Scientist: The surface our antibody covers on FliS, a flagellar export chaperone from Nocardioides, is mostly helical, with a greasy patch beside a strongly basic stretch. Here are the sequences, each chain numbered straight along from its first residue.

Target, FliS: MTSMQSNARSAYTQNAVGTASPSTLLVMLFDRLVLDCERGLRATMARDNLEANKQYVHAQSIVSHLQGSLDPEGWSGGRELMALYAYLQRRLIQANVRHDVKVGREVVALTRHLRDTWKRAAQLVDQGAS

Starting antibody, heavy and light variable domains: VH: EVQLQQSGPELVKPGASVKMSCKASGYDFTDYNMHWVKQKPGQGLEWIGYIDPEDGETKYNEKFKGKATLTSDKSSSTAYMELSSLTSEDSAVYYCARLEDDSYWGQGTLVTVSA VL: DIVMTQSPATLSVTPGDRVSLSCRASQSILGLIHWYRQKSHESPRLLIKYMSTLQSGIPSRFSGSGSGSDFTLSINSVEPEDVGVYYCQNVFMPSYTFGSGTKLEIK

Modelled complex:
Amino acid sequence: MTSMQSNARSAYTQNAVGTASPSTLLVMLFDRLVLDCERGLRATMARDNLEANKQYVHAQSIVSHLQGSLDPEGWSGGRELMALYAYLQRRLIQANVRHDVKVGREVVALTRHLRDTWKRAAQLVDQGAS
Amino acid sequence: EVQLQQSGPELVKPGASVKMSCKASGYDFTDYNMHWVKQKPGQGLEWIGYIDPEDGETKYNEKFKGKATLTSDKSSSTAYMELSSLTSEDSAVYYCARLEDDSYWGQGTLVTVSA
Amino acid sequence: DIVMTQSPATLSVTPGDRVSLSCRASQSILGLIHWYRQKSHESPRLLIKYMSTLQSGIPSRFSGSGSGSDFTLSINSVEPEDVGVYYCQNVFMPSYTFGSGTKLEIK
Repeated sequence: MTSMQSNARSAYTQNAVGTASPSTLLVMLFDRLVLDCERGLRATMARDNLEANKQYVHAQSIVSHLQGSLDPEGWSGGRELMALYAYLQRRLIQANVRHDVKVGREVVALTRHLRDTWKRAAQLVDQGAS
Repeated sequence: EVQLQQSGPELVKPGASVKMSCKASGYDFTDYNMHWVKQKPGQGLEWIGYIDPEDGETKYNEKFKGKATLTSDKSSSTAYMELSSLTSEDSAVYYCARLEDDSYWGQGTLVTVSA
Repeated sequence: DIVMTQSPATLSVTPGDRVSLSCRASQSILGLIHWYRQKSHESPRLLIKYMSTLQSGIPSRFSGSGSGSDFTLSINSVEPEDVGVYYCQNVFMPSYTFGSGTKLEIK
């Protein structure tokens, strides 16, 4: 019950999806990604490898969805963002498999930055659409 | 309290090599990369590279590949940098630095290359 | 390698001035940029990480902004203690190169 489709449905309700802007839905994905990475790091520090694995695998599913929905040619930073997503995938695997707190801190920092960047972009788009 | 204690100044001849050290204390040495940075007198900062003390993985600025070699010793919490084939362009202060989360810098090691 | 270009090289100001220091990356770095200040005879000090996150102990008059490849460090009311050389640093992996620096001076 941790498949990408199952996780995507659990992240959105039908009513929330029906009323949320596309930019709001992406911010919700980034919020969940940050939460997964934070929980994975905490679990690793507590030496709870089963919980860390659960959180980091879910984080990887979100990054895979973000990679699949990105058109790297659609805006001037798209190729670099795709490269960053590929990097995050590698680091999430390393954080999980090696139980590496240093890598865990890095992915938390990077995902928080991505979330904050996307929130600013979402606000500008929503203001321009109204 | 995080501290990075670097080895003392070096006076060396052109063509020689020099190896300097950076001893870390106040944190788990393997939890952070160790970066090295060059600063010539009155000039800016140049990133040399880093080493991951957990597994020995290194990344180098392309400018310093072949010039600098980074190593570390987990048991002594010490990072090392060796500079080879020294020239006058290598005369500088060299810092070790922990740059993840917060920024901590060693006091610098002065290297003077003189004929 | 990603080249970080800082301007101006030197900025002379009066206490209380609002100033902006520019840093441009040779490619998009997605806001993955840090800012440091180095005072005379000291090691550099981290001011801002990831473009806009102000570090603990740094006065709120400092702020960072930018997009893509163009970044700004702002000081909304310069104080005499702000004298030093300011460096931007790319942190878009695997390159962690510094800019050439902007020297901030008081007239």

Colleague: Both the structures and the binding effects here are computed, not measured, and they may be wrong. In the starting model the heavy chain takes the basic side: its Asp52, Asp55 and Asp101 form salt bridges with FliS Lys102, Arg98 and Arg105. The light chain takes the greasy side, where its Leu30, Leu32 and Met93 rest on FliS Leu84 and its Tyr50 covers Ala109 and His113.

Scientist: The first round pairs heavy Asp31→Asn with light Tyr50→Trp. Asp31, in the first heavy loop, only grazes Val101, Lys102 and Arg105. Tyr50, in the second light loop, lies against Ala109 and His113. What happens?

Colleague: The pair is predicted to impair binding badly, so the start remains the running best. Neither new residue settles into a reliable position in the model, so the contacts can't say why. Trp's extra bulk may be hard to fit at 50, but Asn31 changes alongside it.

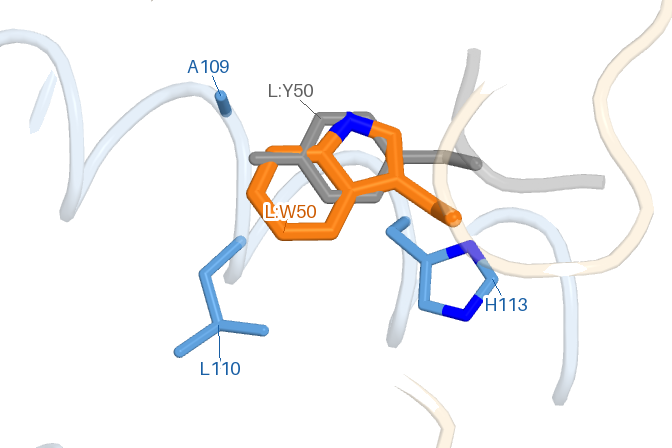
Close-up of light Tyr50→Trp, with the old side chain in gray, the new one in orange and FliS Ala109, Leu110 and His113 in blue. Throughout, dashed lines are the polar contacts of just the one model drawn; the text counts only contacts that most of the models share.

Scientist: Next, heavy Glu54→Lys/light Pro94→Gln. Glu54 sits in the second heavy loop, just within reach of Lys102, and Pro94, in the third light loop, has no steady contact with FliS.

Colleague: This double mutation ranks better and becomes the running best. Lys54 now hydrogen-bonds to the backbone of Arg98, and Gln94 lies against Tyr87. The heavy chain also gains backbone hydrogen bonds from Thr30 to Lys102 and from Asp31 to Arg105. Replacing an acid with a base near Asp100 may help, though the two mutations aren't separated.

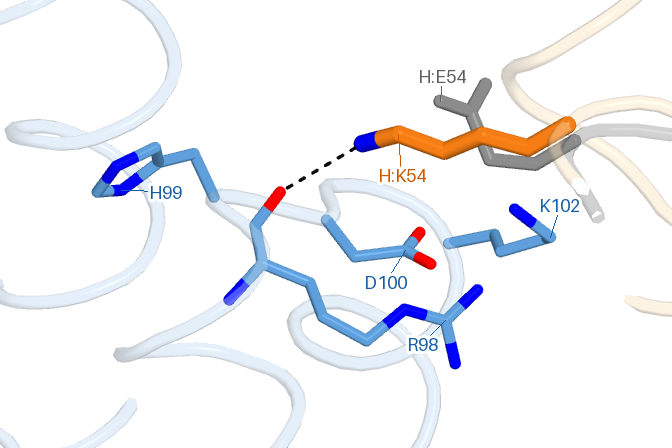
Close-up of heavy Glu54→Lys beside FliS Arg98, His99, Asp100 and Lys102.

Scientist: With Lys54 and Gln94 kept, the next round is light Gly31→Gln/Met93→Tyr. Gly31 barely meets His113, while Met93, in the third light loop, nestles against Ala83, Leu84 and Tyr87.

Colleague: By the score it is far inferior, and both mutations are dropped. The binder takes a different pose. Tyr93 touches Tyr87 and Arg91 and hydrogen-bonds to Arg90, but its contacts with Ala83 and Leu84 are gone. A bulky ring may simply not fit where Met did.

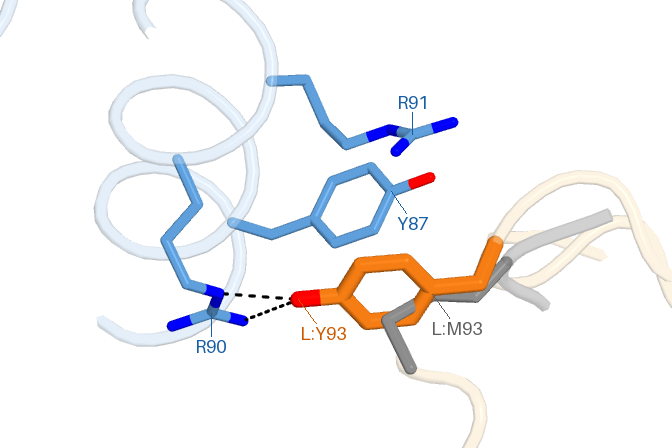
Close-up of light Met93→Tyr with FliS Tyr87, Arg90 and Arg91, the old binder laid onto the new pose.

Scientist: Then heavy Asp52→Glu comes with light Met93→Arg. Asp52, in the second heavy loop, bridges to Lys102 despite having Asp100 close by.

Colleague: The combination is predicted to weaken binding, and the running best stands. Glu52 keeps the salt bridge, and Asp101 regains one with Arg105. But the pose shifts, the backbone bonds from Thr30 and Asp31 disappear, and Arg93 only brushes Tyr87. A charged side chain probably suits that greasy spot poorly.

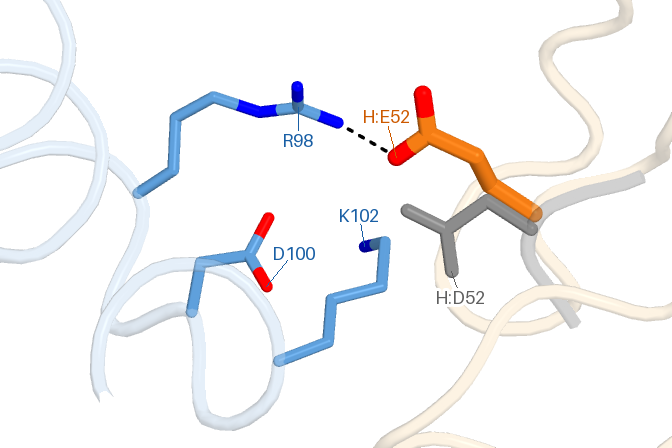
Close-up of heavy Asp52→Glu with FliS Arg98, Asp100 and Lys102, the old binder laid onto the new pose.

Scientist: Three light-chain mutations follow: Gly31→Ser/Ser52→Thr/Phe92→Tyr. The old residues make only glancing contacts, with His113, Arg120 and Glu80 respectively.

Colleague: Together they rank worse, so none is kept. Locally things look richer, since Ser31 hydrogen-bonds to His113 and Tyr92 to the backbone of Glu80. Elsewhere, though, light Leu30 loses its backbone bond to His113, and heavy Thr30 and Asp31 lose theirs. Those losses may outweigh the new polar contacts.

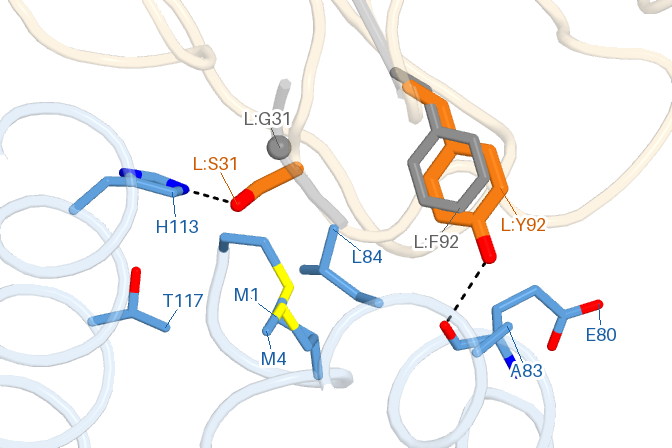
Close-up of light Phe92→Tyr and Gly31→Ser, with FliS Met1, Met4, Glu80, Ala83, Leu84, His113 and Thr117.

Scientist: What about heavy Asp101→Glu/light Tyr50→Asp? Asp101, in the third heavy loop, has only a light touch on Arg105 in the running best, and Tyr50 still covers Ala109 and His113.

Colleague: This round is predicted to destabilize the complex strongly, and it is set aside. Glu101 actually gains a salt bridge with Arg105, so an added charge pair is no guarantee. Asp50 hardly meets Ala109 or His113. Swapping a broad ring for a small charged group is a plausible cost.

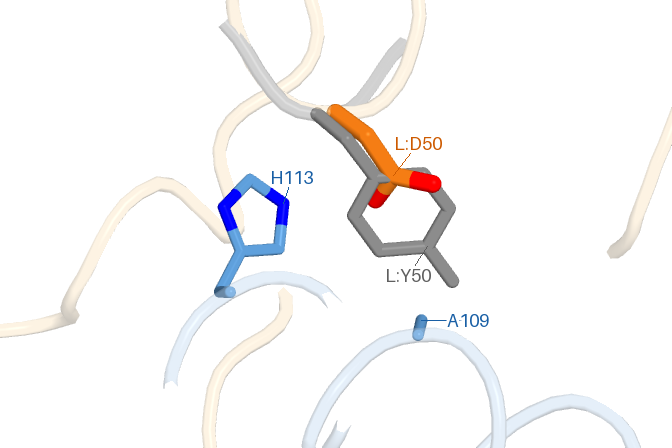
Close-up of light Tyr50→Asp with FliS Ala109 and His113, the old binder laid onto the new pose.

Scientist: Now heavy Lys54→Glu, which restores the original residue, with light Met51→Asp/Gln94→Gly. Lys54 bonds to the backbone of Arg98, Met51 grazes Arg120, and Gln94 rests on Tyr87.

Colleague: The score hardly moves, and the running best keeps Lys54, Met51 and Gln94. Glu54 trades the backbone bond for a salt bridge with Lys102, though it also sits near the like charge of Asp100. Those effects may roughly cancel. Asp51 has no steady contact and Gly94 little, so the earlier gain can't be pinned on Lys54 or Gln94 alone.

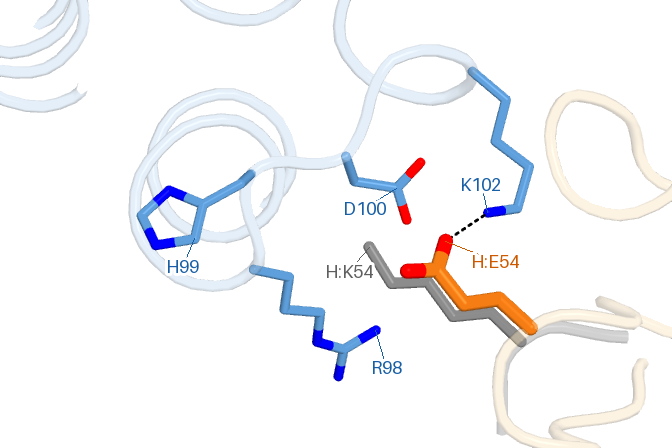
Close-up of heavy Lys54→Glu beside FliS Arg98, His99, Asp100 and Lys102.

Scientist: The next trio is heavy Asp31→Glu with light Ser28→Thr/Tyr50→Leu. Asp31 now packs against Val101 and has its backbone bond to Arg105; Ser28 touches Glu80.

Colleague: It is inferior by the score, and the running best is unchanged. Glu31 loses both contacts and ends up near Asp100, where like charges may repel. The bonds from Thr30 and Lys54 go too. Thr28 still meets Glu80 and adds Gly77, while Leu50 keeps His113 but not Ala109.

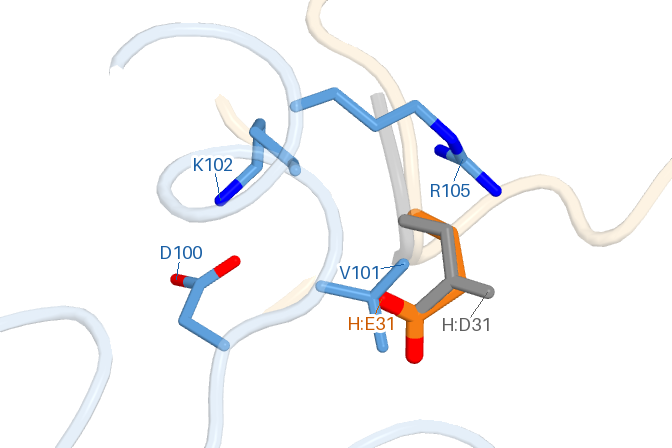
Close-up of heavy Asp31→Glu with FliS Asp100, Val101, Lys102 and Arg105.

Scientist: Two neighbors in the first heavy loop change next: Tyr32→Trp/Asn33→Tyr. Tyr32 lies on Arg105, and Asn33 barely reaches Lys102.

Colleague: The pair is predicted to strengthen binding, so both join the running best. Trp32 stays on Arg105. Tyr33 packs against Lys102 and hydrogen-bonds to Arg91. Aromatic rings often sit well against basic side chains, which may be the reason, but the two mutations aren't tested apart.

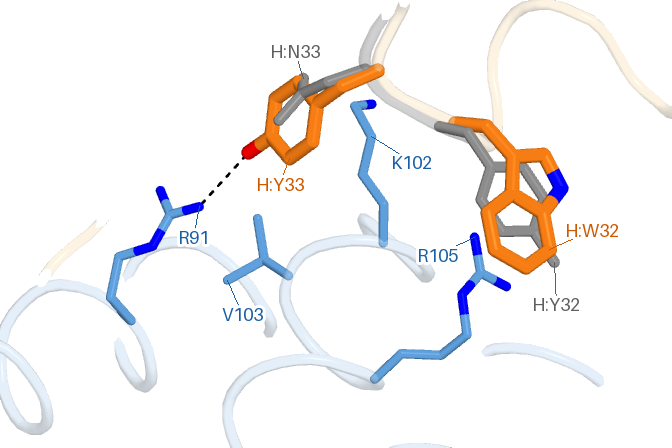
Close-up of heavy Tyr32→Trp and Asn33→Tyr with FliS Arg91, Lys102, Val103 and Arg105.

Scientist: Does a ring also suit heavy position 52? This round has Asp52→Trp, giving up the acid that bridges to Lys102, together with light Met93→Val.

Colleague: It ranks far worse, and both are rejected. Trp52 still packs on Lys102, but the salt bridge is gone, as are the bonds from Thr30 and Lys54. Val93 keeps Tyr87 and loses Ala83 and Leu84. The missing negative charge is a likely cost, and the shorter Val may add to it.

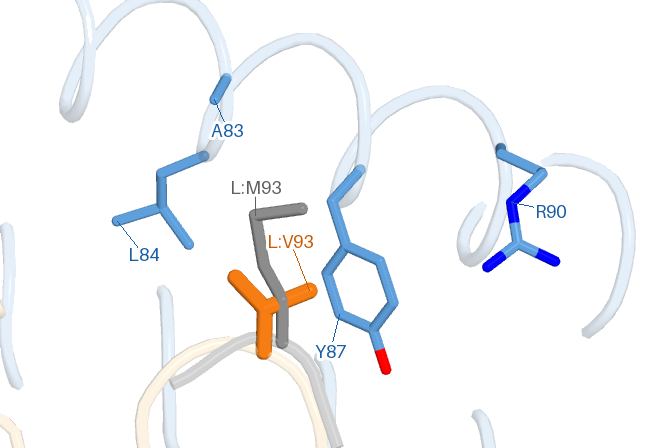
Close-up of light Met93→Val with FliS Ala83, Leu84, Tyr87 and Arg90.

Scientist: Heavy Thr30→Phe and light Tyr50→Phe come together. Thr30 contributes a backbone bond to Lys102, and Tyr50 covers Ala109 and His113 as before.

Colleague: Predicted binding is about level, and neither is carried forward. Phe30 keeps the backbone bond, and Phe50 covers the same two residues. Tyr50's hydroxyl is probably not essential, since the ring alone preserves the contacts.

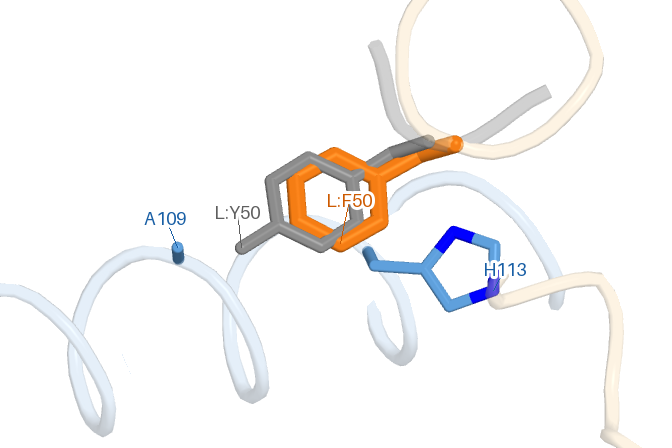
Close-up of light Tyr50→Phe with FliS Ala109 and His113.

Scientist: Next is heavy Ser103→Asp with light Met51→Leu/Met93→Leu. Ser103, in the third heavy loop, touches nothing on FliS; Met51 grazes Arg120; Met93 packs on Ala83, Leu84 and Tyr87.

Colleague: The trio is superior by the score, and all three mutations enter the running best. The contacts don't explain it: Asp103 still touches nothing on FliS, Leu51 only skims His113 and Arg120, and Leu93 keeps Leu84 and Tyr87 but loses Ala83. What can be said is that Leu, greasy and close to Met in size, is tolerated at 93.

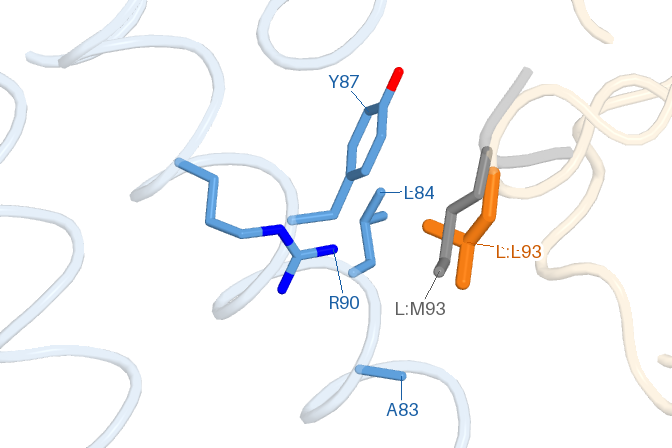
Close-up of light Met93→Leu with FliS Ala83, Leu84, Tyr87 and Arg90.

Scientist: Light Leu32→Ala/Leu51→Met is next. Leu32, in the first light loop, packs on Leu84, Leu110 and His113.

Colleague: These are predicted to impair binding, and Leu stays at both positions. Ala32 barely meets His113 and loses the two leucines, while Met51 has no steady contact. Lost greasy surface at 32 is the likely reason.

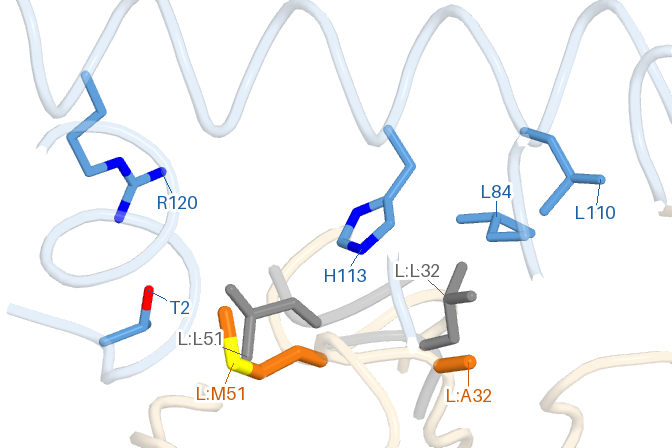
Close-up of light Leu32→Ala and Leu51→Met with FliS Thr2, Leu84, Leu110, His113 and Arg120.

Scientist: And light Leu30→Ile/Tyr50→Asn? Leu30 packs on Glu80, Leu81 and Leu84, with a backbone bond to His113.

Colleague: No real change is predicted, so the running best keeps Leu30 and Tyr50. Ile30 holds every one of those contacts, as expected from a side chain of equal size and greasiness. Asn50 keeps His113 and gives up Ala109, apparently at little cost.

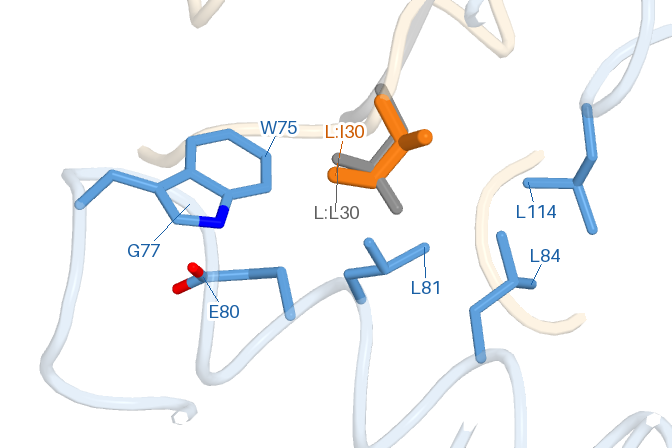
Close-up of light Leu30→Ile with FliS Trp75, Gly77, Glu80, Leu81, Leu84 and Leu114.

Scientist: Light Leu51→Gly/Leu93→Tyr puts Tyr at 93 again, this time replacing Leu, which rests on Leu84 and Tyr87.

Colleague: It ranks worse, and neither is kept. Tyr93 hydrogen-bonds to the backbone of Ala83 and packs on Ala83 and Tyr87, but loses Leu84. Its bulk may again be a poor fit, although Gly51 also gives up its slight contacts.

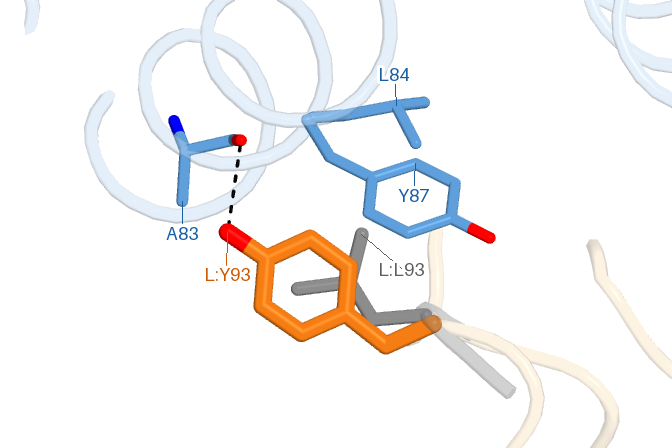
Close-up of light Leu93→Tyr with FliS Ala83, Leu84 and Tyr87.

Scientist: So which design comes out on top?

Colleague: The running best after the Ser103→Asp round. It carries heavy Tyr32→Trp/Asn33→Tyr/Glu54→Lys/Ser103→Asp and light Met51→Leu/Met93→Leu/Pro94→Gln, and is predicted to bind far better than the start.

Final antibody, heavy and light variable domains: VH: EVQLQQSGPELVKPGASVKMSCKASGYDFTDWYMHWVKQKPGQGLEWIGYIDPKDGETKYNEKFKGKATLTSDKSSSTAYMELSSLTSEDSAVYYCARLEDDDYWGQGTLVTVSA VL: DIVMTQSPATLSVTPGDRVSLSCRASQSILGLIHWYRQKSHESPRLLIKYLSTLQSGIPSRFSGSGSGSDFTLSINSVEPEDVGVYYCQNVFLQSYTFGSGTKLEIK

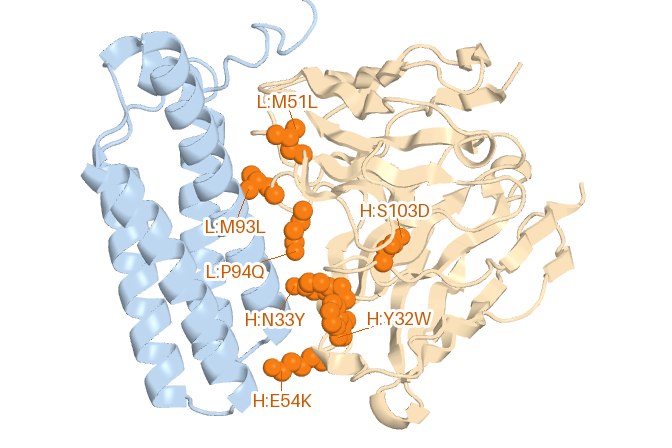
The whole final complex, with FliS in pale blue, the antibody in pale orange, and the side chains that differ from the start as orange spheres.

Scientist: What does this target want from a binder, then?

Colleague: On the basic side, the predictions favor acids that pair with the bases without crowding Asp100. Heavy Asp52 bridges to Lys102, and both Glu and Trp there come with losses. Heavy Glu57, never varied, bridges to Arg98 in the final model. Asp31 is best left alone, and aromatic residues at heavy 32 and 33 look favorable as a pair. At 54, Lys and Glu both seem workable.

On the greasy side, light 30 wants Leu or Ile and light 32 wants Leu rather than Ala. Light 93 favors Leu or Met; Tyr, Arg and Val all appear in rounds that rank worse. Light 50 accepts Tyr, Phe or Asn, while Trp, Asp and Leu sit in losing combinations.

The things to avoid are charge or excess bulk in the greasy patch, and trusting a new hydrogen bond or salt bridge by itself, since several rounds gain one and still rank worse. Most of these mutations were tested in company, so the single-position lessons remain tentative.